The target is a 4Fe-4S dicluster domain-containing protein from the Terrabacteria group, or possibly one domain of it.

Target sequence: MYYVTVDIDLCEACGDCVATCPNDAFVMSETDGKEHAEFVGDDDCIGCESCVAVCPTGALTLVEM

Its binding site is made of cysteine-rich loops and short helices, with exposed backbone, small hydrophobic patches and a few acidic side chains.

The starting design is a helical minibinder of 81 residues: SSPKEIKAELKEKVKPVKKEIFDAFEKEDAQKVVDIVLKVAGTPKNAIIASALVAAEFAEIDIEKARKVNKGAVKKLKALG

Folding the sequences together gives this model.
Amino acid sequence: MYYVTVDIDLCEACGDCVATCPNDAFVMSETDGKEHAEFVGDDDCIGCESCVAVCPTGALTLVEM
Amino acid sequence: SSPKEIKAELKEKVKPVKKEIFDAFEKEDAQKVVDIVLKVAGTPKNAIIASALVAAEFAEIDIEKARKVNKGAVKKLKALG
């Protein structure tokens, strides 16, 4: 099983991971007034790493459980 | 264009070449995946999206191979741009 963590401090809210994920595992969210990506695909992630590759700041990390 | 519109457009663009991309996944030829998806997607970023779309479909056949080949392909695409 795979999931992706988002480092909110590094995230630039560009939306590239939302556009990239074939299983729609990300949404844009807000924490303390800061917009960022949020991983919502706990059951849908295939571990393809495309979101990691497209992220401009390295905010995303794939985790295998 | 919106993220949803871009994804839908790329899904249509890969249809004519999906068999060739599947064959490249089967043979673990990440460079061939890159060559095909760049041709249909036009930019490295859009090619990453196209690669991911096909990888998700190929994962129904062999998820480990889908991960391995897609990781290699998108790494090459990221280096382009």
């Amino acid at each position: 099983m795979y999931y992706v963590t988002v480092d909110i401090d590094l995230c630039e809210a560009c939306g590239d991971c939302v556009a990239t994920c074939p299983n729609d595992a990300f949404v844009m969210s807000e924490t303390d007034g800061k917009e960022h990506a949020e991983f919502v695909g706990d059951d849908d992630c295939i571990g393809c790493e495309s979101c990691v590759a497209v992220c401009p700041t390295g905010a995303l990390t794939l985790v295998e459980m | 264009s919106s993220p949803k519109e871009i994804k839908a457009e790329l899904k249509e663009k890969v249809k004519p070449v999906k068999k060739e991309i599947f064959d490249a996944f089967e043979k673990e030829d990440a460079q061939k995946v890159v060559d095909i998806v760049l041709k249909v997607a036009g930019t490295p970023k859009n090619a990453i999206i196209a690669s991911a779309l096909v990888a998700a479909e190929f994962a129904e056949i062999d998820i480990e191979k889908a991960r391995k080949v897609n990781k290699g392909a998108v790494k090459k695409l990221k280096a382009l741009g």

Binder helices 1, 4 and 5 meet the target mainly along its residues Asp16 to Asp24 and Ile46 to Cys55. All structures and binding outcomes here are computed, not measured.

Step 1. Binder Ile63 rests on target Ile46, and binder Lys71 forms a salt bridge with target Glu49. I'm deciding whether to order the I63E, K71R variant. Does it bind better or worse than the starting design?

Prediction: Better, and it becomes the running best. Glu63 still touches target Ile46, while Arg71 keeps the salt bridge and adds a hydrogen bond to the target's Gly47 backbone. Binder Lys78 loses its backbone bonds. Arginine's extra hydrogen-bond donors may help, but neither edit is tested alone.

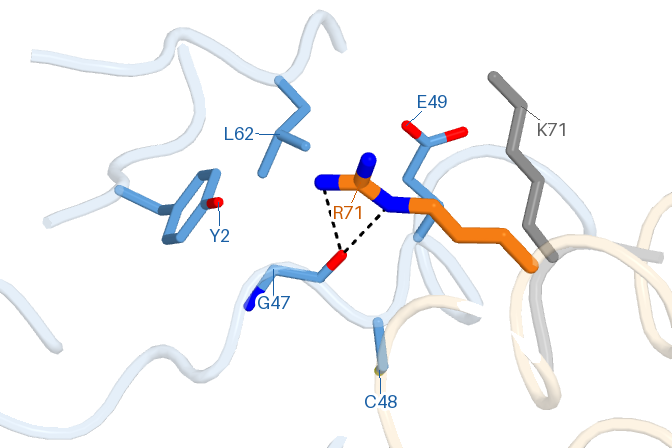
K71R near target Gly47 and Glu49, with the old side chain gray, the new one orange and target residues blue. Only one of the repeated predictions is pictured each time, with dashes for its possible hydrogen bonds; some don't hold up in repeat predictions, and the text doesn't count them.

Step 2. Binder Glu63, in helix 5, lies against target Ile46. Is E63P likely to harm binding?

Prediction: Yes, likely very harmful. Pro63 makes no steady target contact, and binder Ile48 and Val74 both lose target Ala53. Proline lacks a backbone NH and restricts the chain, so it may shift the helix.

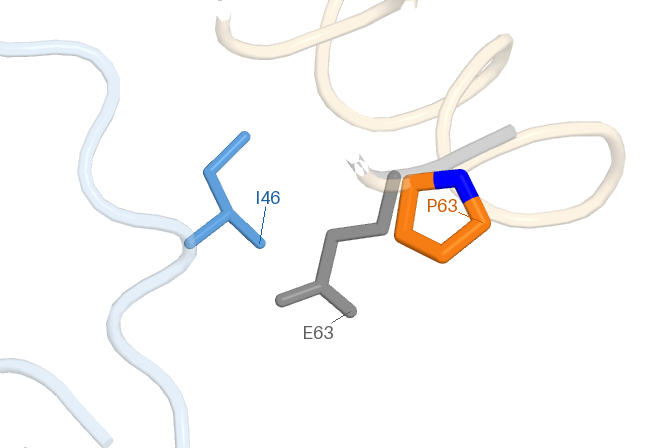
E63P beside target Ile46.

Step 3. Binder Leu53 touches target Pro22, Glu63 meets target Ile46, and Val74 covers target Ser50 and Ala53. Would L53V, E63V and V74H be a step backward?

Prediction: Yes, a large one. No reliable bound arrangement emerges, so contacts cannot explain the loss or single out an edit.

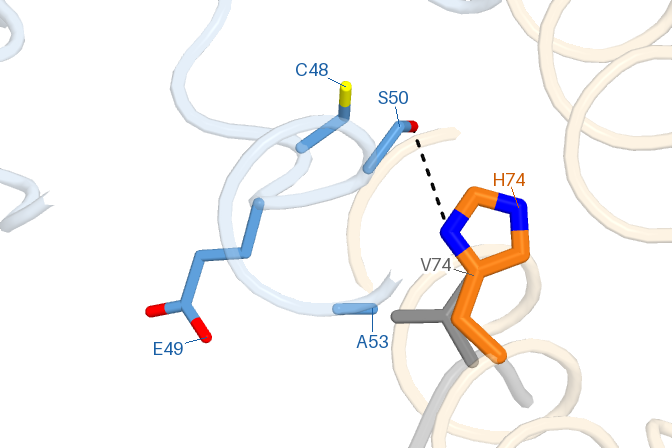
V74H near target Ser50 and Ala53.

Step 4. Binder Ala55 grazes target Ile46, Asn70 hydrogen-bonds to target Ser50 and the Cys48 backbone, and Val74 sits on target Ser50 and Ala53. Is the A55D, N70S, V74I variant an improvement on the running best?

Prediction: No, a long step backward. Asp55 and Ser70 only brush the target, and Ile74 keeps target Ser50 but not Ala53. Lost hydrogen bonds and a charge beside a hydrophobic patch could both contribute.

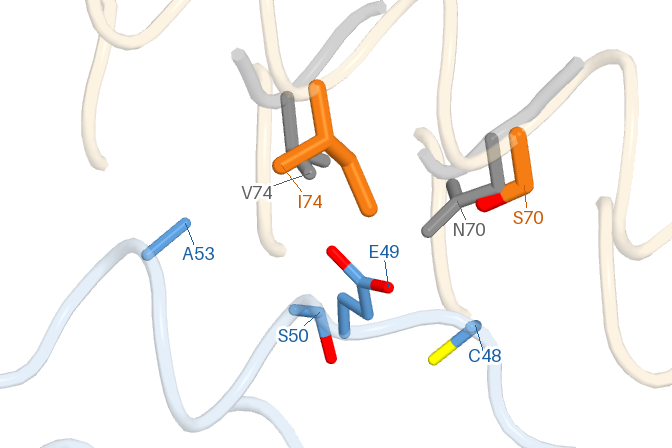
V74I and N70S facing target Cys48, Ser50 and Ala53.

Step 5. Besides making those hydrogen bonds, binder Asn70 leans on target Cys48. Does the N70G variant bind better or worse than the running best?

Prediction: Worse; modelled binding drops. Gly70 hardly reaches target Cys48, and both bonds disappear. Glycine probably leaves a gap and may loosen helix 5.

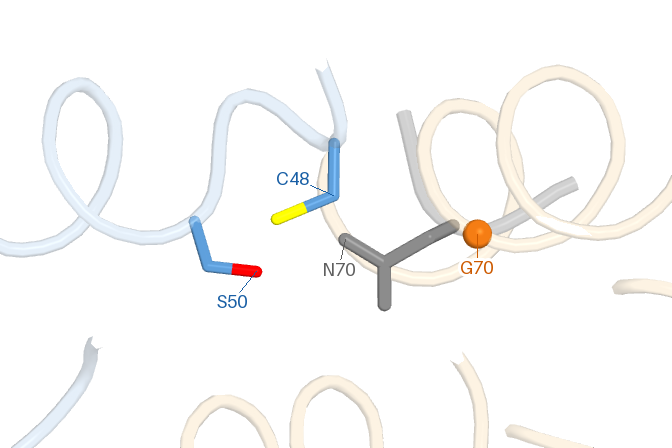
N70G beside target Cys48 and Ser50.

Step 6. Binder Lys7, in helix 1, touches target Ala19, bonds to the Cys21 backbone and pairs with Asp24. Binder Asn70 holds target Cys48 and Ser50. Are K7F and N70H together likely to be harmful?

Prediction: Yes, severely. The variant cannot be placed on the target with confidence. Phenylalanine cannot supply lysine's polar interactions, but either edit could be responsible.

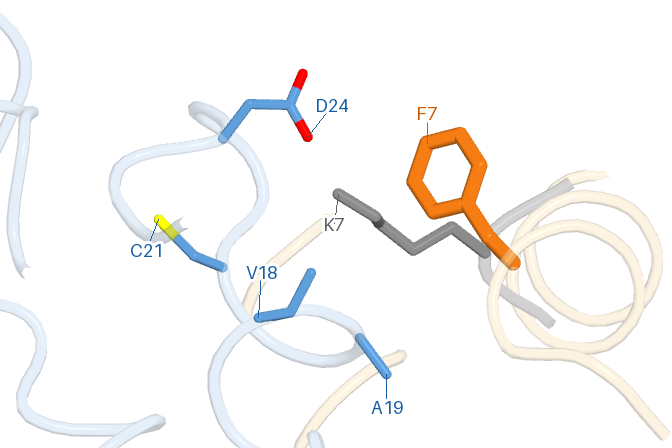
K7F near target Ala19, Cys21 and Asp24, with the variant laid onto the earlier design's pose.

Step 7. Binder Lys78, late in helix 5, rests against target Ala53. Would K78N set this binder back?

Prediction: Yes, computed binding worsens. Asn78 only skims target Ala53, and binder Ile48 loses that contact. The shorter side chain probably lacks the reach.

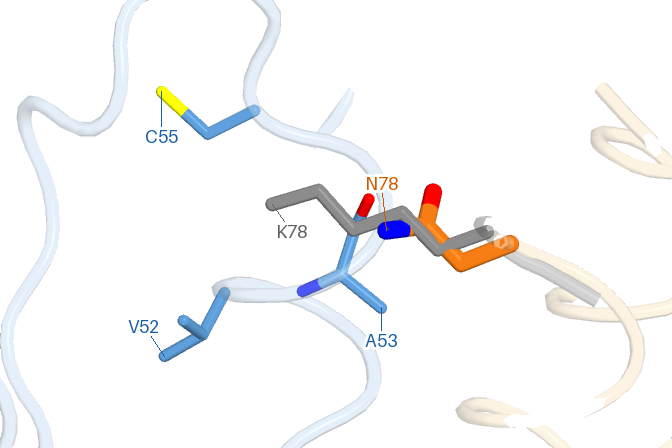
K78N near target Ala53 and Cys55.

Step 8. Binder Lys45 pairs with target Asp16 and touches Val54, binder Ala52 sits on target Pro22, and Asn70 bonds to target Cys48 and Ser50. Would K45A, A52W and N70S improve on the running best?

Prediction: No, they fall far behind. No dependable complex forms in the model. A lost salt bridge or crowding by tryptophan is plausible, but there are no contacts to confirm either.

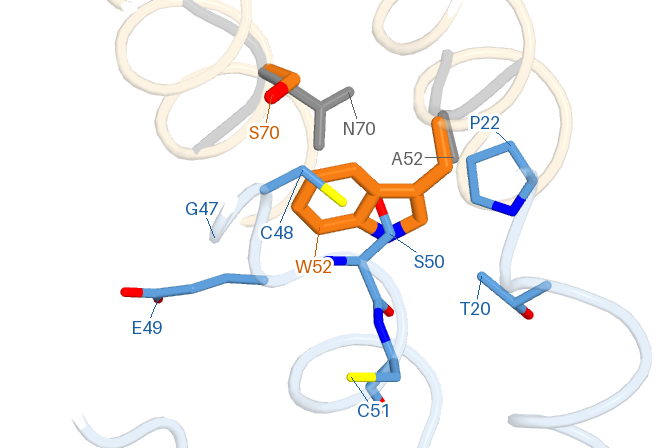
A52W and N70S near target Pro22, Cys48 and Ser50, with the variant laid onto the earlier design's pose.

Step 9. Binder Arg71 engages target Glu49 and the Gly47 backbone. If I order R71W, should I expect better or worse binding?

Prediction: Much worse. Trp71 still lies against target Glu49, but the salt bridge and backbone bond are gone, and binder Ile48 leaves target Ser50 and Ala53. Bulk seems a poor substitute for positive charge here.

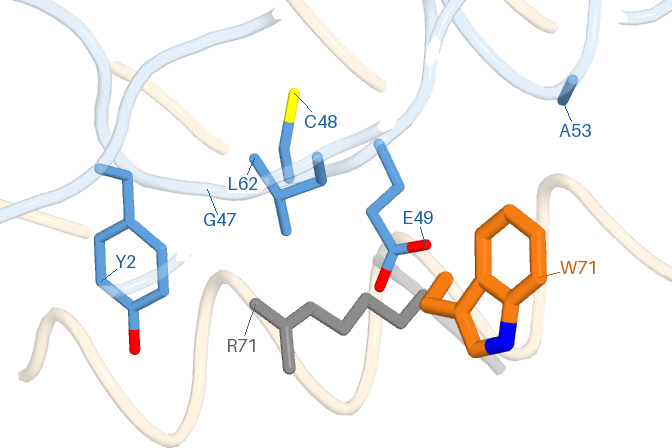
R71W near target Tyr2, Gly47 and Glu49.

Step 10. Binder Ala56, in helix 4, touches target Pro22. Is A56H likely to hurt binding?

Prediction: No, likely beneficial, and the edit joins the running best. His56 keeps target Pro22, reaches Ile46 and Cys48, and hydrogen-bonds to Asn23. Binder Lys78 regains its bonds to the target backbone at Ala53 and Cys55. The ring probably helps by spanning two target loops, which alanine is too small to do.

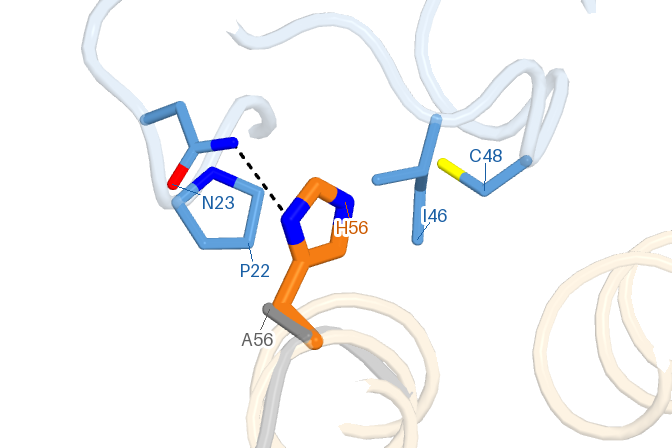
A56H among target Pro22, Asn23, Ile46 and Cys48.

Step 11. Binder Ile48 covers target Ser50, Ala53 and Val54, binder Ala59 grazes target Ile46, and Arg71 holds target Gly47 and Glu49. Would I48L, A59V and R71K be a step backward?

Prediction: Yes, expected binding worsens sharply. Val59 settles onto target Ile46, but binder Glu63 loses it. Leu48 gives up target Ser50, and Lys71 keeps only the salt bridge. Binder Lys78 also loses its backbone bonds. Together these losses may outweigh the new packing.

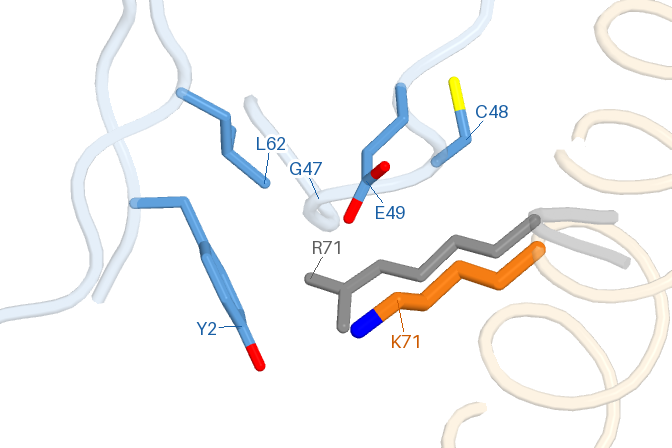
R71K near target Gly47 and Glu49.

Step 12. Binder Lys7 pairs with target Asp24, while binder Ala55 grazes target Ile46 and Glu63 rests on it. Is the K7E, A55S, E63D variant an improvement?

Prediction: No, a major setback. Its position on the target is uncertain. Repulsion between binder Glu7 and target Asp24 is a reasonable guess, though the other edits may matter too.

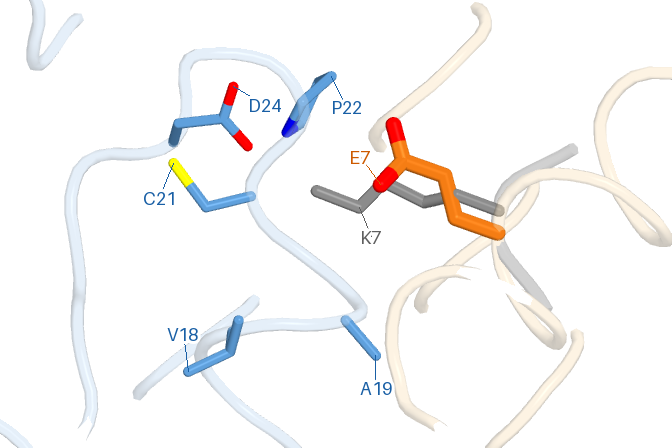
K7E near target Ala19, Cys21 and Asp24.

Step 13. Binder Ile48 covers target Ser50, Ala53 and Val54. Binder Arg67 lies against target Tyr2 and Gly47, bonding to Tyr2 and the Ile46 backbone. Does the I48L, R67Q variant bind the target better or worse than the running best?

Prediction: Far worse. Gln67 keeps the hydrogen bonds but loses the packing, and Leu48 again loses target Ser50. Leucine's different branching may fit poorly, but I48L is not tested alone.

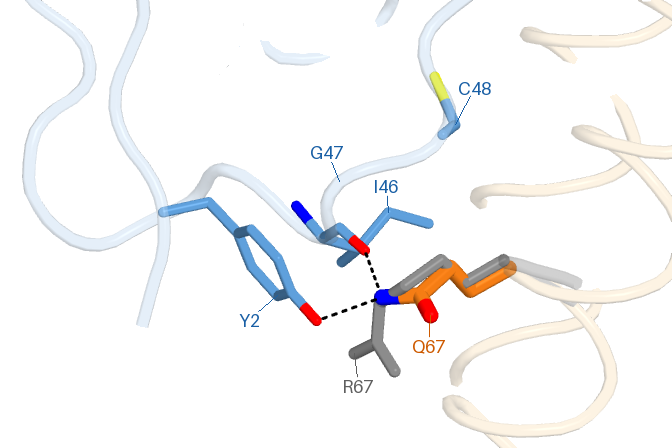
R67Q beside target Tyr2, Ile46 and Gly47.

Step 14. Binder Pro3, at the start of helix 1, touches target Val18 and Ala19, and binder Glu63 meets target Ile46. Are P3A and E63Y likely to be harmful?

Prediction: Yes, very. Ala3 loses target Val18. Tyr63 touches target Ile46 and bonds to its backbone, while binder Arg67 loses its own bond there. The new bond may therefore be a mere trade, leaving the lost packing uncompensated.

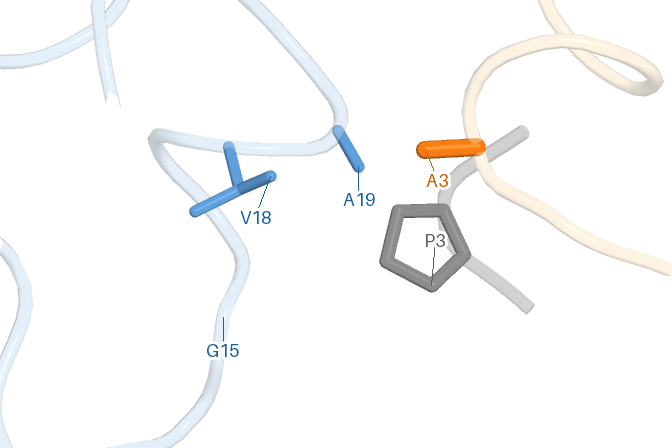
P3A near target Val18 and Ala19.

Step 15. Binder Lys7 meets target Ala19, Cys21 and Asp24, binder Leu53 touches target Pro22, and Arg67 engages target Tyr2, Ile46 and Gly47. Would K7R, L53I and R67V be a step backward?

Prediction: No, a step forward, and all three enter the running best. Arg7 keeps the salt bridge, bonds to the target backbone at Val18, Ala19 and Cys21, and reaches Pro22. Ile53 only brushes target Pro22, and Val67 exchanges arginine's contacts for packing against target Ile46. Arg7's wider network may drive the gain, although no variant isolates it.

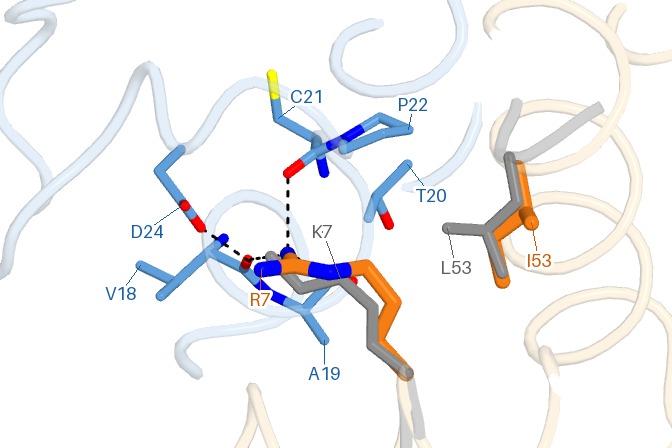
K7R and L53I near target Val18, Ala19, Cys21, Pro22 and Asp24.

Step 16. Binder Asn70 still hydrogen-bonds to target Ser50 and the Cys48 backbone. Is N70I an improvement on the running best?

Prediction: No, roughly equal, so Asn70 stays. Ile70 loses the bonds but presses against target Cys48, and binder Arg71 gains a bond to target Tyr2. Packing, which glycine cannot offer, may make up the difference.

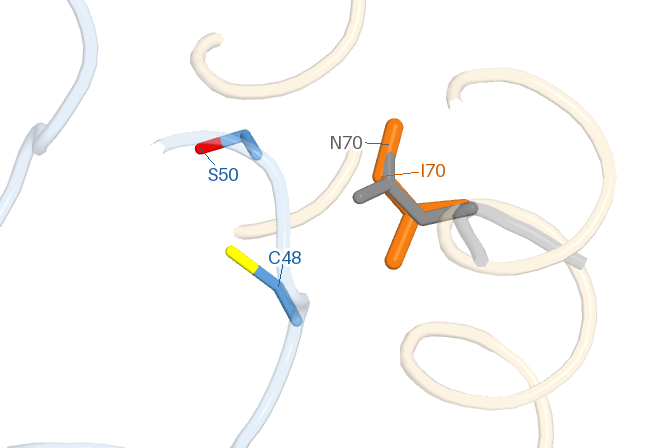
N70I beside target Cys48 and Ser50.

Step 17. Binder Val67 rests on target Ile46. I'm considering the V67I variant. Does it bind better or worse than the running best?

Prediction: Neither, it's about the same, and Val67 stays. Ile67 touches the same target residue, so its extra carbon seems to add little.

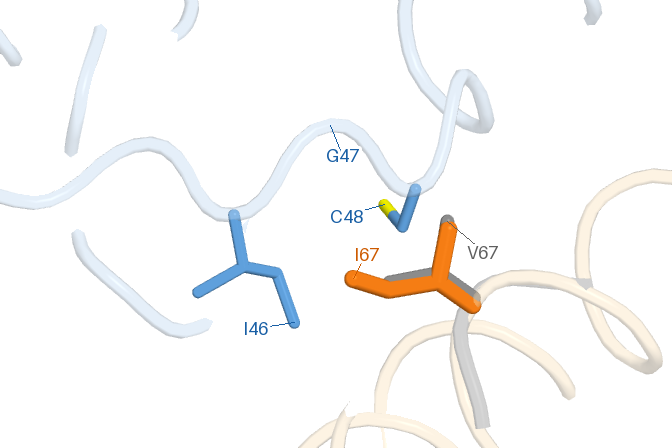
V67I near target Ile46, Gly47 and Cys48.

Step 18. Binder Arg7 holds target Asp24 and the nearby backbone, and binder Ile49 lies on target Ala19 and Thr20. Are R7L and I49F likely to damage binding?

Prediction: Yes, greatly. Leu7 retains only target Ala19, with no hydrogen bonds or salt bridge. Phe49 adds target Val54, which probably cannot repay that loss, though the edits are not separated.

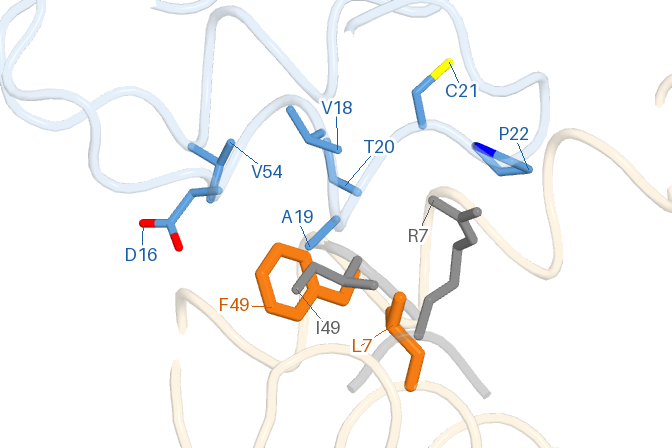
R7L and I49F near target Ala19, Thr20, Asp24 and Val54.

The best design overall comes from step 15. It carries K7R, L53I, A56H, I63E, R67V and K71R, has a confidently modelled interface, and is predicted to bind far better than the start.

Final sequence: SSPKEIRAELKEKVKPVKKEIFDAFEKEDAQKVVDIVLKVAGTPKNAIIASAIVAHEFAEIDEEKAVKVNRGAVKKLKALG

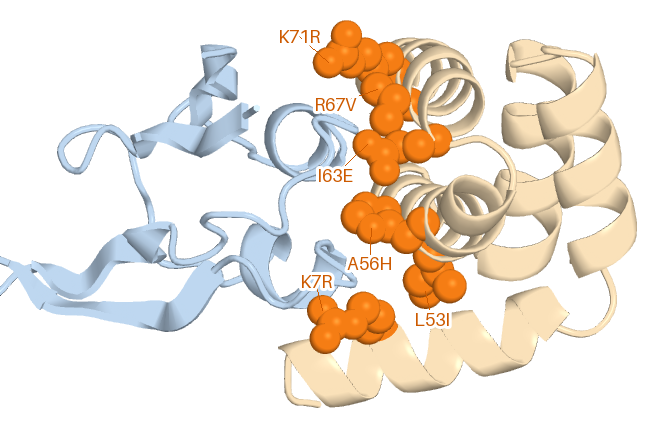
The whole final complex, with the target pale blue, the binder pale orange and side chains that differ from the start as orange spheres.

What does this target want from a binder? The predictions favor arginine at binder positions 7 and 71, where it pairs with target Asp24 and Glu49 respectively and also bonds to exposed backbone. Binder Lys45 adds a salt bridge to target Asp16, and the long Lys78 reaches the backbone of target Ala53 and Cys55.

Between these anchors, the predictions favor close packing. Binder His56 spans target Pro22, Ile46 and Cys48, and is the only gain traced to a single edit. Binder Pro3, Ile48, Ile49, Ala52 and Val74 supply hydrophobic contact. Position 67 accepts valine or isoleucine, and position 70 accepts either a hydrogen-bonding asparagine or a packing isoleucine.

They disfavor proline at binder position 63, glycine at 70, tryptophan at 71 and asparagine at 78, each tested alone. Removing the positive charge at 7, or placing leucine at 48 or serine at 70, also looks risky, although that evidence comes only from combined edits.